Fitting a nanobody to an Oxalobacter glutaredoxin domain

The surface this nanobody covered was a largely hydrophobic stretch of helix and the loops around it, on a glutaredoxin domain-containing protein from Oxalobacter. Methionine, tryptophan, valine and leucine side chains lay there alongside histidines and acidic residues. The structures, and every gain or loss in binding described here, were computational estimates rather than measurements.

Target sequence: MKESIEMYVVEGHEACELACRFLESKGIPFKKIVVGVDMNLAVEMWARSGCHTLPQIFIGYDHVGGLPDLLDMAESGELERRVKAD

Starting nanobody: QVQLQESGGGLVQAGGSLRLSCAKSGRTFSTIAMGWFRQAPGKEREFVAAISAISGRTNYADSVKGRFTILRDKGMNTAYLQMNSLEPEDTAVYYCAALEFDFEEGEFELFWGQGTQVTVSS

A model of the two together, with the target as the first chain:
């Protein structure tokens, strides 16, 4: 995989769990960043994304968005293209 | 509608100790973390310490590790910052913060207190 995927999540939230399971089911590695275990991470996510919703997904330096955006990217084929780009 | 009120600030000599308290009242969502930030004159607000309401894990800025301890009273929605071995460089307005999360809408908000002054004299 050419670019790294980072996902900001909180434990116990259905949309966060679904997003994680979705990437796992596709065999796509990602870095899980748990908001609320370290308050700095919530502040950083807000600064990075301009959003205060979870999950928030990044591929490299690009902000993908939340679960609906991830699923839309997968449906269009863009997710596969991004993770396999050489 | 979350309100945070700090107390316990004051003037102390270098090497001394203070305990700050932050009482959270009002509720909108679930509190997932509480913490402390500080701002010295002419500087940006900086992180000091936080504690997770979910796991109890703590995190500290490098500059305060070993000297400051964050604690939380889960039943009373209160966070404490025990500050030991205070140095003049610790002089700042200390702000309490609470991170609230709406599990239904998937949103978080960060709430701030009004701040309490800590002054460490040499």
């Amino acid at each position: 995989m050419k670019e790294s995927i980072e996902m900001y999540v909180v434990e116990g939230h259905e949309a966060c769990e679904l997003a994680c399971r979705f990437l796992e089911s596709k065999g796509i590695p990602f870095k899980k960043i748990v908001v609320g275990v370290d308050m700095n991470l919530a502040v950083e996510m807000w600064a990075r994304s301009g959003c205060h919703t979870l999950p928030q997904i990044f591929i490299g330096y690009d902000h993908v968005g939340g679960l609906p955006d991830l699923l839309d990217m997968a449906e269009s084929g863009e997710l596969e293209r991004r993770v396999k780009a050489d | 509608q979350v309100q945070l009120q700090e107390s316990g600030g004051g003037l102390v000599q270098a090497g001394g100790s203070l305990r700050l308290s932050c009482a959270k009242s009002g509720r909108t969502f679930s509190t997932i973390a509480m913490g402390w930030f500080r701002q010295a004159p002419g500087k940006e607000r900086e992180f000091v310490a936080a504690i997770s309401a979910i796991s109890g894990r703590t995190n500290y800025a490098d500059s305060v590790k070993g000297r400051f301890t964050i604690l939380r009273d889960k039943g009373m929605n209160t966070a404490y910052l025990q500050m030991n071995s205070l140095e003049p460089e610790d002089t700042a307005v200390y702000y309490c913060a609470a991170l609230e999360f709406d599990f239904e809408e998937g949103e978080f908000e960060l709430f701030w207190g009004q701040g309490t002054q800590v002054t460490v004299s040499s």

Residues are numbered sequentially along each chain, without an antibody numbering scheme. At the start, the binder's CDR3 loop made much of the interface: F101 rested against target V10, H13 and L54, and F108 against target A42, M45, W46, H52 and L54. The binder's CDR1, CDR2 and framework met the target between G36 and N40. At each step, a script added mutations to the best design so far, called the parent.

The first step, G35L/G106E, was expected to give a far weaker binder. In the parent, G35 in CDR1 grazed target M39, and G106 in CDR3 formed a backbone hydrogen bond with target L54. The variant could not be placed reliably on the target. Glycine allows close approaches and unusual backbone angles, so either larger residue may have been hard to accommodate.

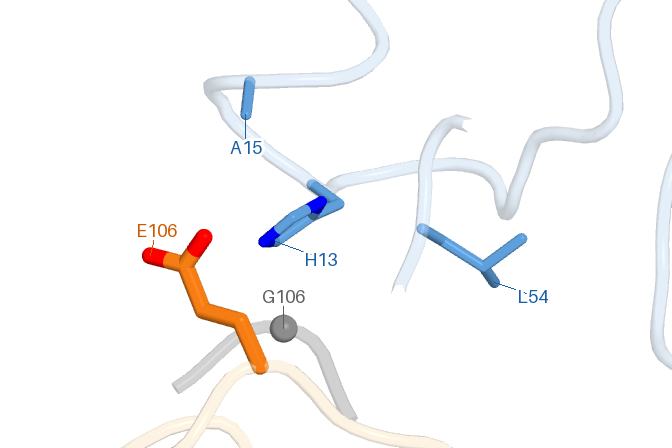
G106E near target H13, A15 and L54, with the variant laid onto the parent's pose, the old residue in gray, the new in orange and the target in blue. Here and below, any dashes link polar atoms that lie close in one sampled model; the text follows the consensus of the predictions, so the two can differ.

With A33M/L110I, a far weaker binder was again expected. The small A33 of CDR1 had nestled against target G36 and M39, while L110 in CDR3 only brushed target M39 and V43. No dependable binding arrangement emerged. Methionine may have been too long for a spot so near the target's backbone.

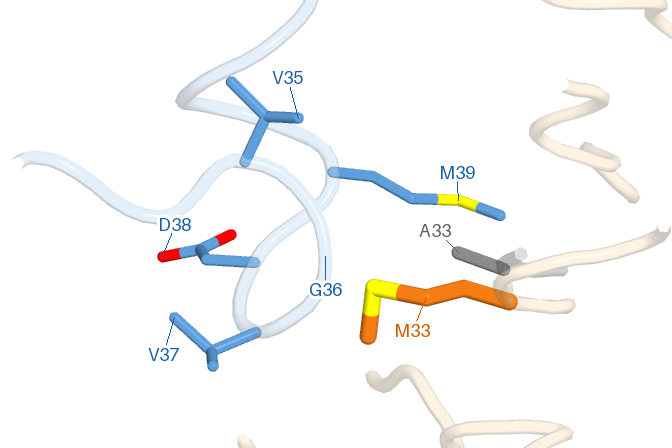
A33M beside the target stretch from V35 to M39.

I32V/A98G was expected to make a stronger binder and became the parent. In CDR1, I32 had only skimmed target V10, V35 and G36, whereas the shorter valine packed against V10. In CDR3, glycine gave up the faint contact of A98 with target M39. Meanwhile CDR2 gained hydrogen bonds from S52 and S55 to target E11, and its N59 settled against target V37. Trimming the side chains may have let the loops sit closer.

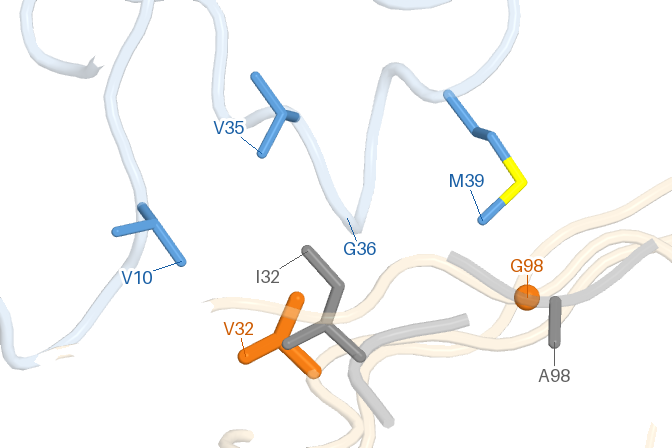
I32V and A98G with target V10, V35, G36 and M39.

Next came A50P/R57K/E109V, expected to be a weaker binder than this new parent. The nanobody docked differently. In CDR2, position 50 moved from target M39 to V43 and W46, and K57 lost the arginine's contact with target V37. In CDR3, position 109 swapped a light touch on target W46 for one on H52. Proline, which restricts the backbone and cannot donate a hydrogen bond, was one possible cause of the rearrangement.

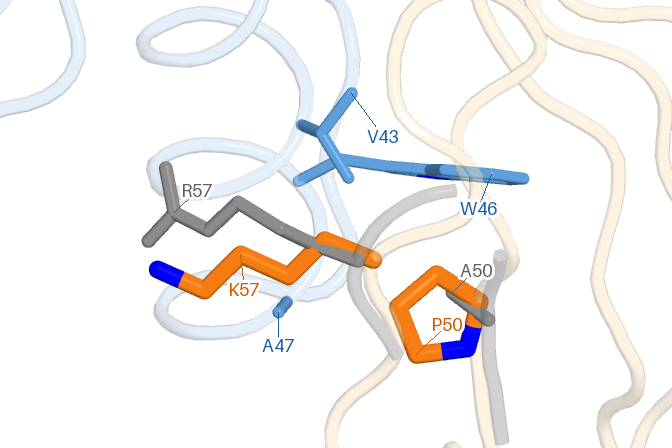
A50P and R57K with target V43, W46 and A47, the parent laid onto the new pose.

R57I/F108Y/L110M produced what was expected to be a far weaker binder. I57 still met target V37, although the binder's N59 no longer did. Y108 kept the backbone hydrogen bond to target H52 and added a bond to the backbone of target A42, but lost the packing on W46. M110 also left target W46, along with V43, for M39. The added hydrogen bond may have been poor compensation for uncovering the tryptophan.

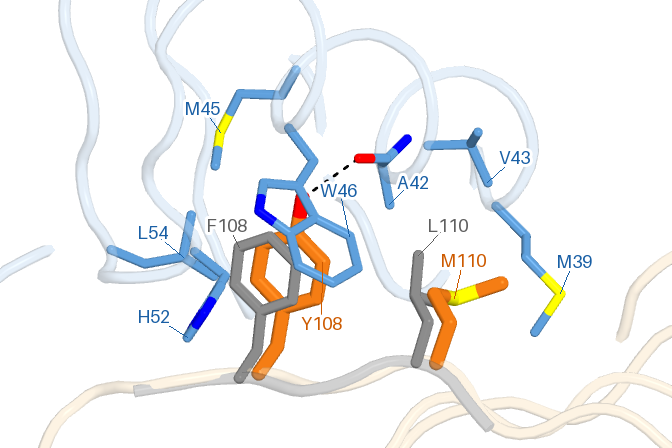
F108Y and L110M among target M39, A42, V43, M45, W46, H52 and L54.

For F29W/I54S/F103Y, the expectation was a weaker binder. Position 29 in CDR1 made no lasting contact before or after. In CDR2, I54 had leaned on target E11, while serine only grazed target N40. In CDR3, Y103 lost the phenylalanine's contacts with target G12 and H13. The binder shifted, and its S52 hydrogen bond to target E11 disappeared, suggesting a looser hold on that loop.

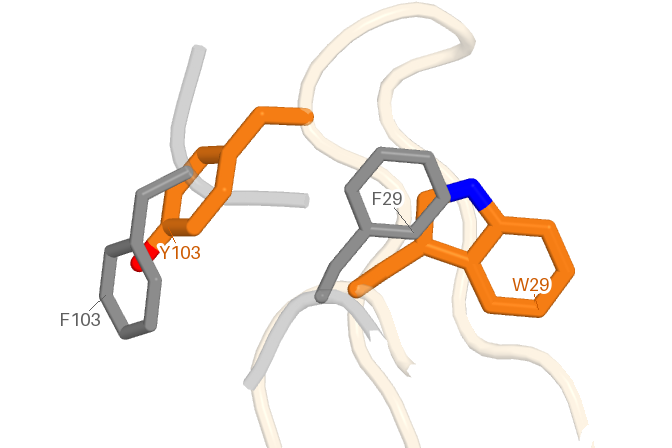
F103Y and F29W, the parent laid onto the new pose, with no target residue near enough to draw.

G35M/E109I was expected to be a far weaker binder. The parent's G35 and E109 had made only glancing contact with target M39 and W46, respectively, and the variant found no convincing placement. As with leucine earlier, a large side chain at binder position 35 may have lacked room.

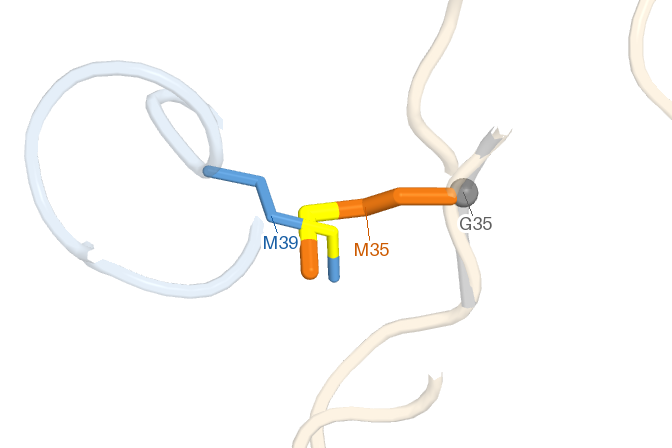
G35M next to target M39, with the variant laid onto the parent's pose.

The combination V32I/L99V/F108L was also expected to bind far more weakly. I32 kept target V10 and added G36, while CDR3 position 99 moved from target V35 to M39 and A42. L108 retained the backbone bond to target H52 and the packing on W46 and L54, trading packing on M45 and H52 for V35. Elsewhere, binder A33 lost target G36 and binder S52 lost target E11, so the damage may have come from how the neighboring loops were seated.

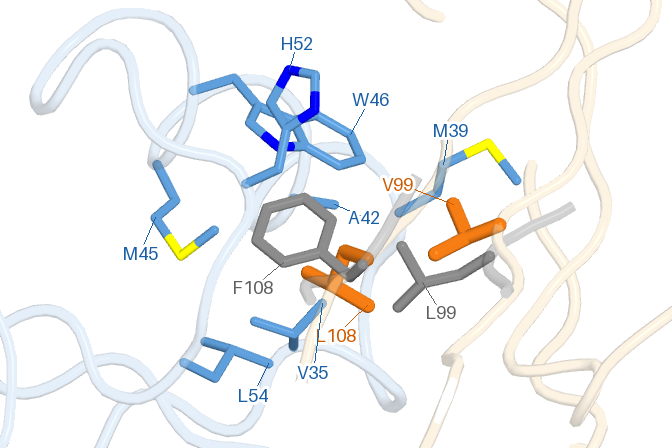
F108L and L99V with target V35, M39, A42, M45, W46, H52 and L54.

F101M/F108L gave a binder expected to be stronger, and it replaced the parent. M101 held target V10 and L54 but released H13. L108 packed against target V10, V35 and L54, in place of the phenylalanine's M45, W46, H52 and L54, and its backbone made further hydrogen bonding to H52. Binder L99 gained target G36, and binder E109 bonded to target H52. These gains came despite lost framework contacts with target N40 and the loss of the bond from binder S52 to target E11. Flexible aliphatic side chains may have fitted together here better than rigid rings. Since F108L was also in the previous step, its effect evidently depended on its partners, or was outweighed by them.

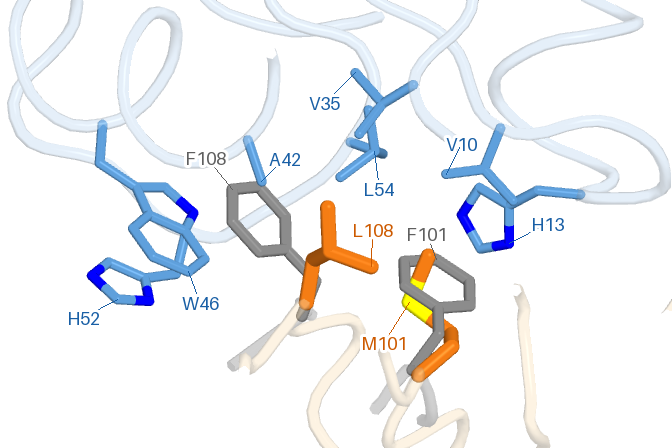
F108L and F101M with target V10, H13, V35, A42, W46, H52 and L54.

R57K/A97I/L99K was expected to yield a far weaker binder. In the parent, R57 lay lightly against target V37, A97 in CDR3 brushed target M39, and L99 packed on target V35 and G36. The variant had no trustworthy docked structure. Lysine at 99 would have brought a charge to a nonpolar contact, and isoleucine at 97 may have added crowding.

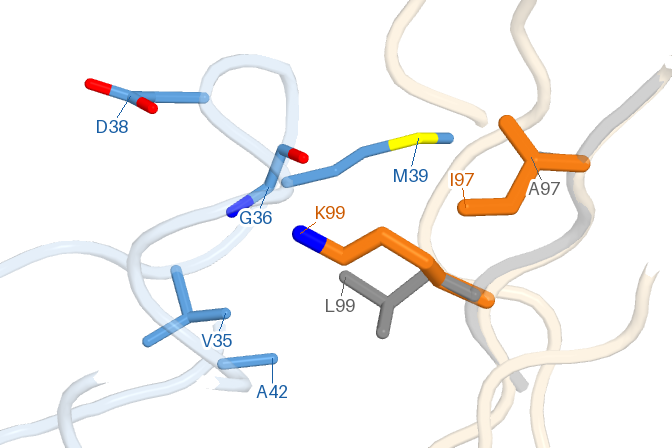
L99K and A97I near target V35, G36, D38, M39 and A42, with the variant laid onto the parent's pose.

A weaker binder was expected from F103Y/L108T. F103 no longer had a stable contact in this parent, and tyrosine only skimmed target H13 and E14. T108 kept target L54 and hydrogen-bonded to target W46 and H52, but lost the leucine's packing on V10 and V35. Binder L99 also came away from target V35 and G36. The new polar contacts apparently did not repay the lost hydrophobic ones.

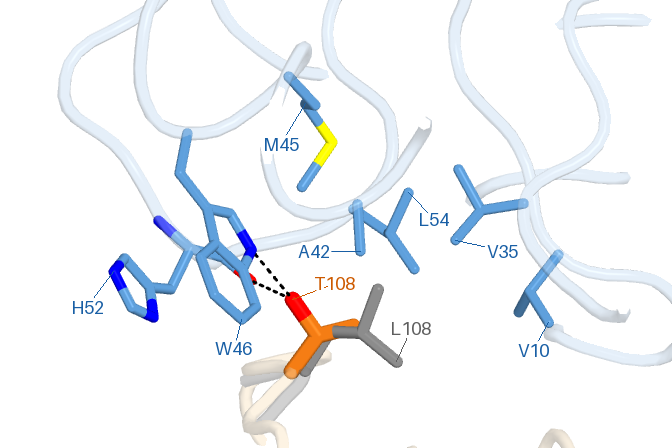
L108T among target V10, V35, A42, M45, W46, H52 and L54.

A33N/L108F was expected to be far weaker as a binder. N33 lost the alanine's contact with target G36 and merely grazed M39. The restored F108 packed on target A42, M45, H52 and L54, but without the backbone bonds to H52. The binder shifted, pulling its V32, A50 and I54 off target V10, V37 and E11, respectively. Because earlier parents had accommodated phenylalanine, the asparagine or the changed surroundings may have been responsible.

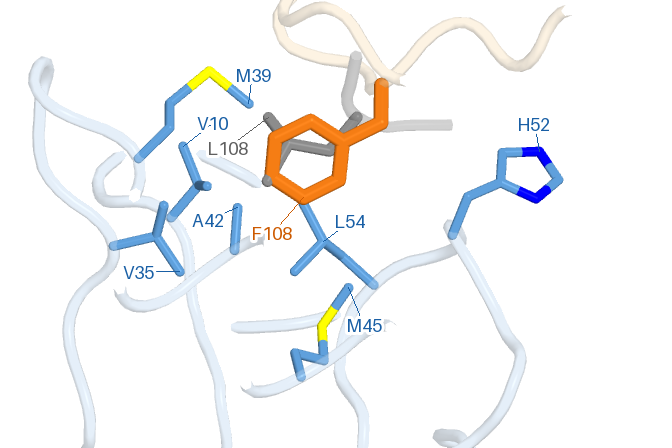
L108F with target V10, V35, M39, A42, M45, H52 and L54.

With F103Y/L108P, the design was expected to be a far weaker binder. Binder F103 had no regular contact to lose, but L108 had supplied both hydrophobic packing and backbone bonds to target H52. No credible complex was obtained. Proline lacks a backbone NH and could have disrupted that pairing.

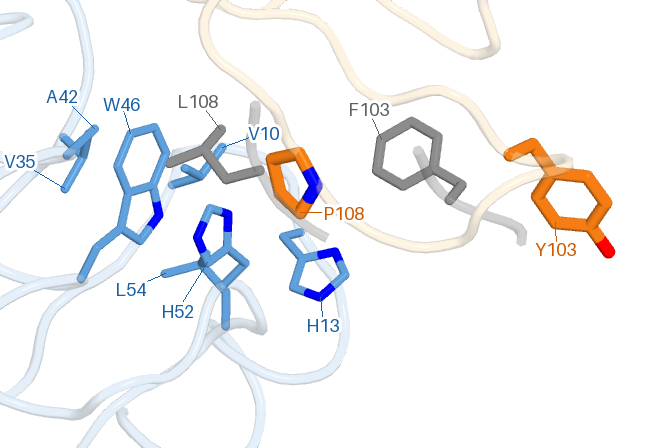
L108P and F103Y near target V10, H13, V35, A42, W46, H52 and L54, with the variant laid onto the parent's pose.

L99P/L108F likewise gave an expected far weaker binder. It removed both CDR3 leucines that had packed on target V35, and the variant's position on the target was left uncertain. Proline may have distorted the loop, in addition to any effect of the returning ring.

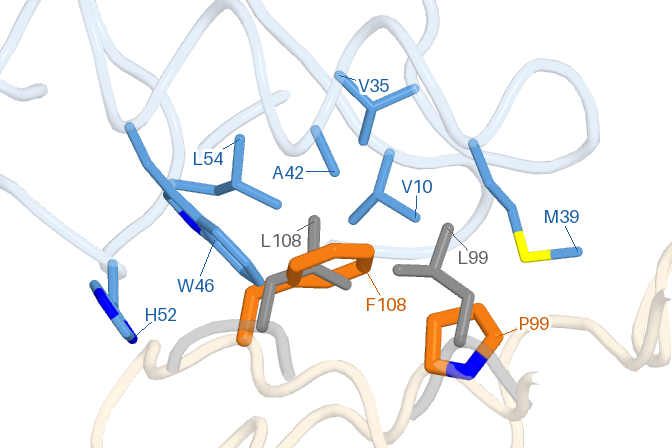
L108F and L99P with target V10, V35, M39, A42, W46, H52 and L54.

The pair E105S/L108D was expected to make the binder far weaker. E105 in CDR3 had made only slight contact with target T53, whereas L108 sat against target V10, V35 and L54. No well-defined binding mode remained. The likelier problem was the aspartate, since burying a charge among nonpolar side chains is costly.

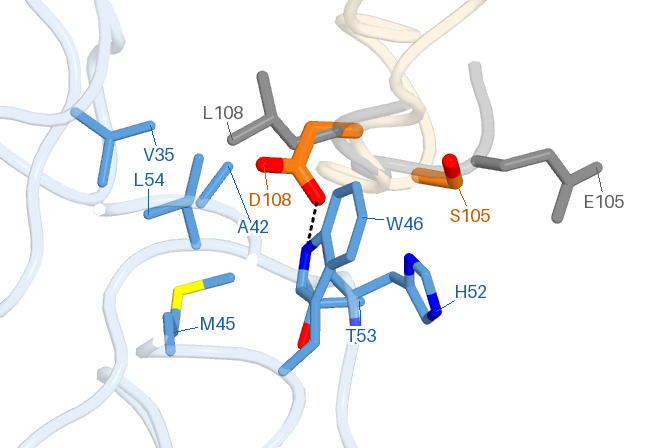
L108D and E105S with target V35, A42, M45, W46, H52, T53 and L54.

R57K/N59Q/E107Q was expected to be a stronger binder and was carried forward. K57 brushed target V37 as arginine had. Q59 still packed on that valine but lost the asparagine's hydrogen bond to its backbone, and Q107 in CDR3 kept the glutamate's contact with target H52. Binder A97 gained target M39, while L108 lost target V10 and V35. These contacts did not explain the gain, though removing a negative charge may have helped against an acidic target.

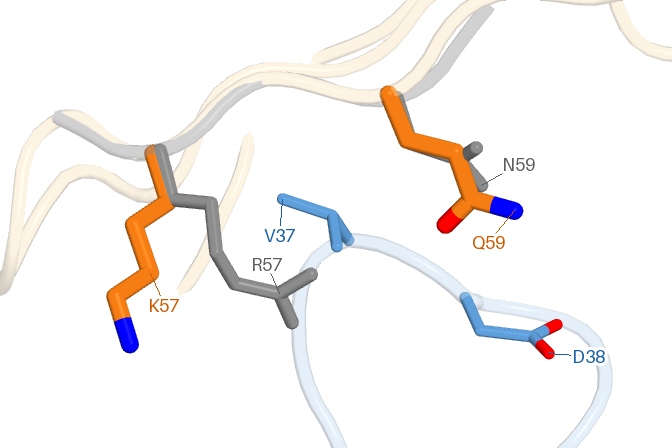
N59Q and R57K beside target V37 and D38.

A33S/I54K/Q59F led to a binder expected to be far weaker. The nanobody adopted another orientation. S33 left target G36 for faint contacts with M39, V43 and W46, and K54 lost the isoleucine's contact with target E11 despite its complementary charge. F59 lay on target V43, E44 and A47, away from V37. The ring may have favored the helix at the expense of the original loop contacts.

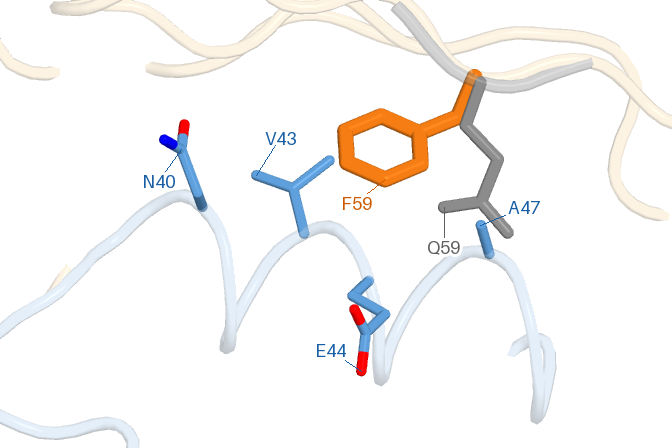
Q59F with target N40, V43, E44 and A47, the parent laid onto the new pose.

The best design overall was the parent formed by R57K/N59Q/E107Q, which also carried I32V/A98G and F101M/F108L. It was expected to be a far stronger binder than the starting nanobody, with moderate confidence in its modelled interface.

Final nanobody: QVQLQESGGGLVQAGGSLRLSCAKSGRTFSTVAMGWFRQAPGKEREFVAAISAISGKTQYADSVKGRFTILRDKGMNTAYLQMNSLEPEDTAVYYCAGLEMDFEEGQLELFWGQGTQVTVSS

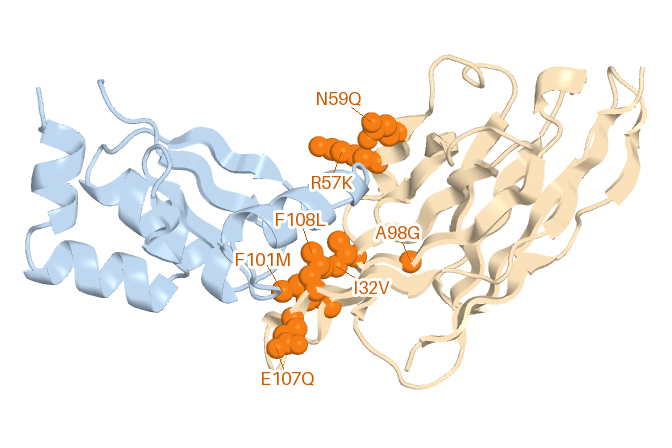
The final complex, with the target pale blue, the binder pale orange and the side chains that differ from the start as orange spheres.

Every step changed several residues, so no mutation earned credit alone. Taken together, the predictions favored a nonpolar CDR3 core: M101 against target V10, H13 and L54, L108 against target W46 and L54, L110 on target W46, and L99 on target G36. They also favored backbone hydrogen bonds from binder position 108 to target H52, with a neutral Q107 resting on that histidine. Around this core, they preferred compact binder residues, with V32 on target V10, A33 on target G36, A50 on target V37 and A97 on target M39. Binder I54 and Q59 completed the interface at target E11 and V37.

The predictions argued against enlarging binder positions 33 and 35, putting proline at 50, 99 or 108, and replacing the leucines at 99 and 108 with polar or charged residues, even where those offered extra hydrogen bonds.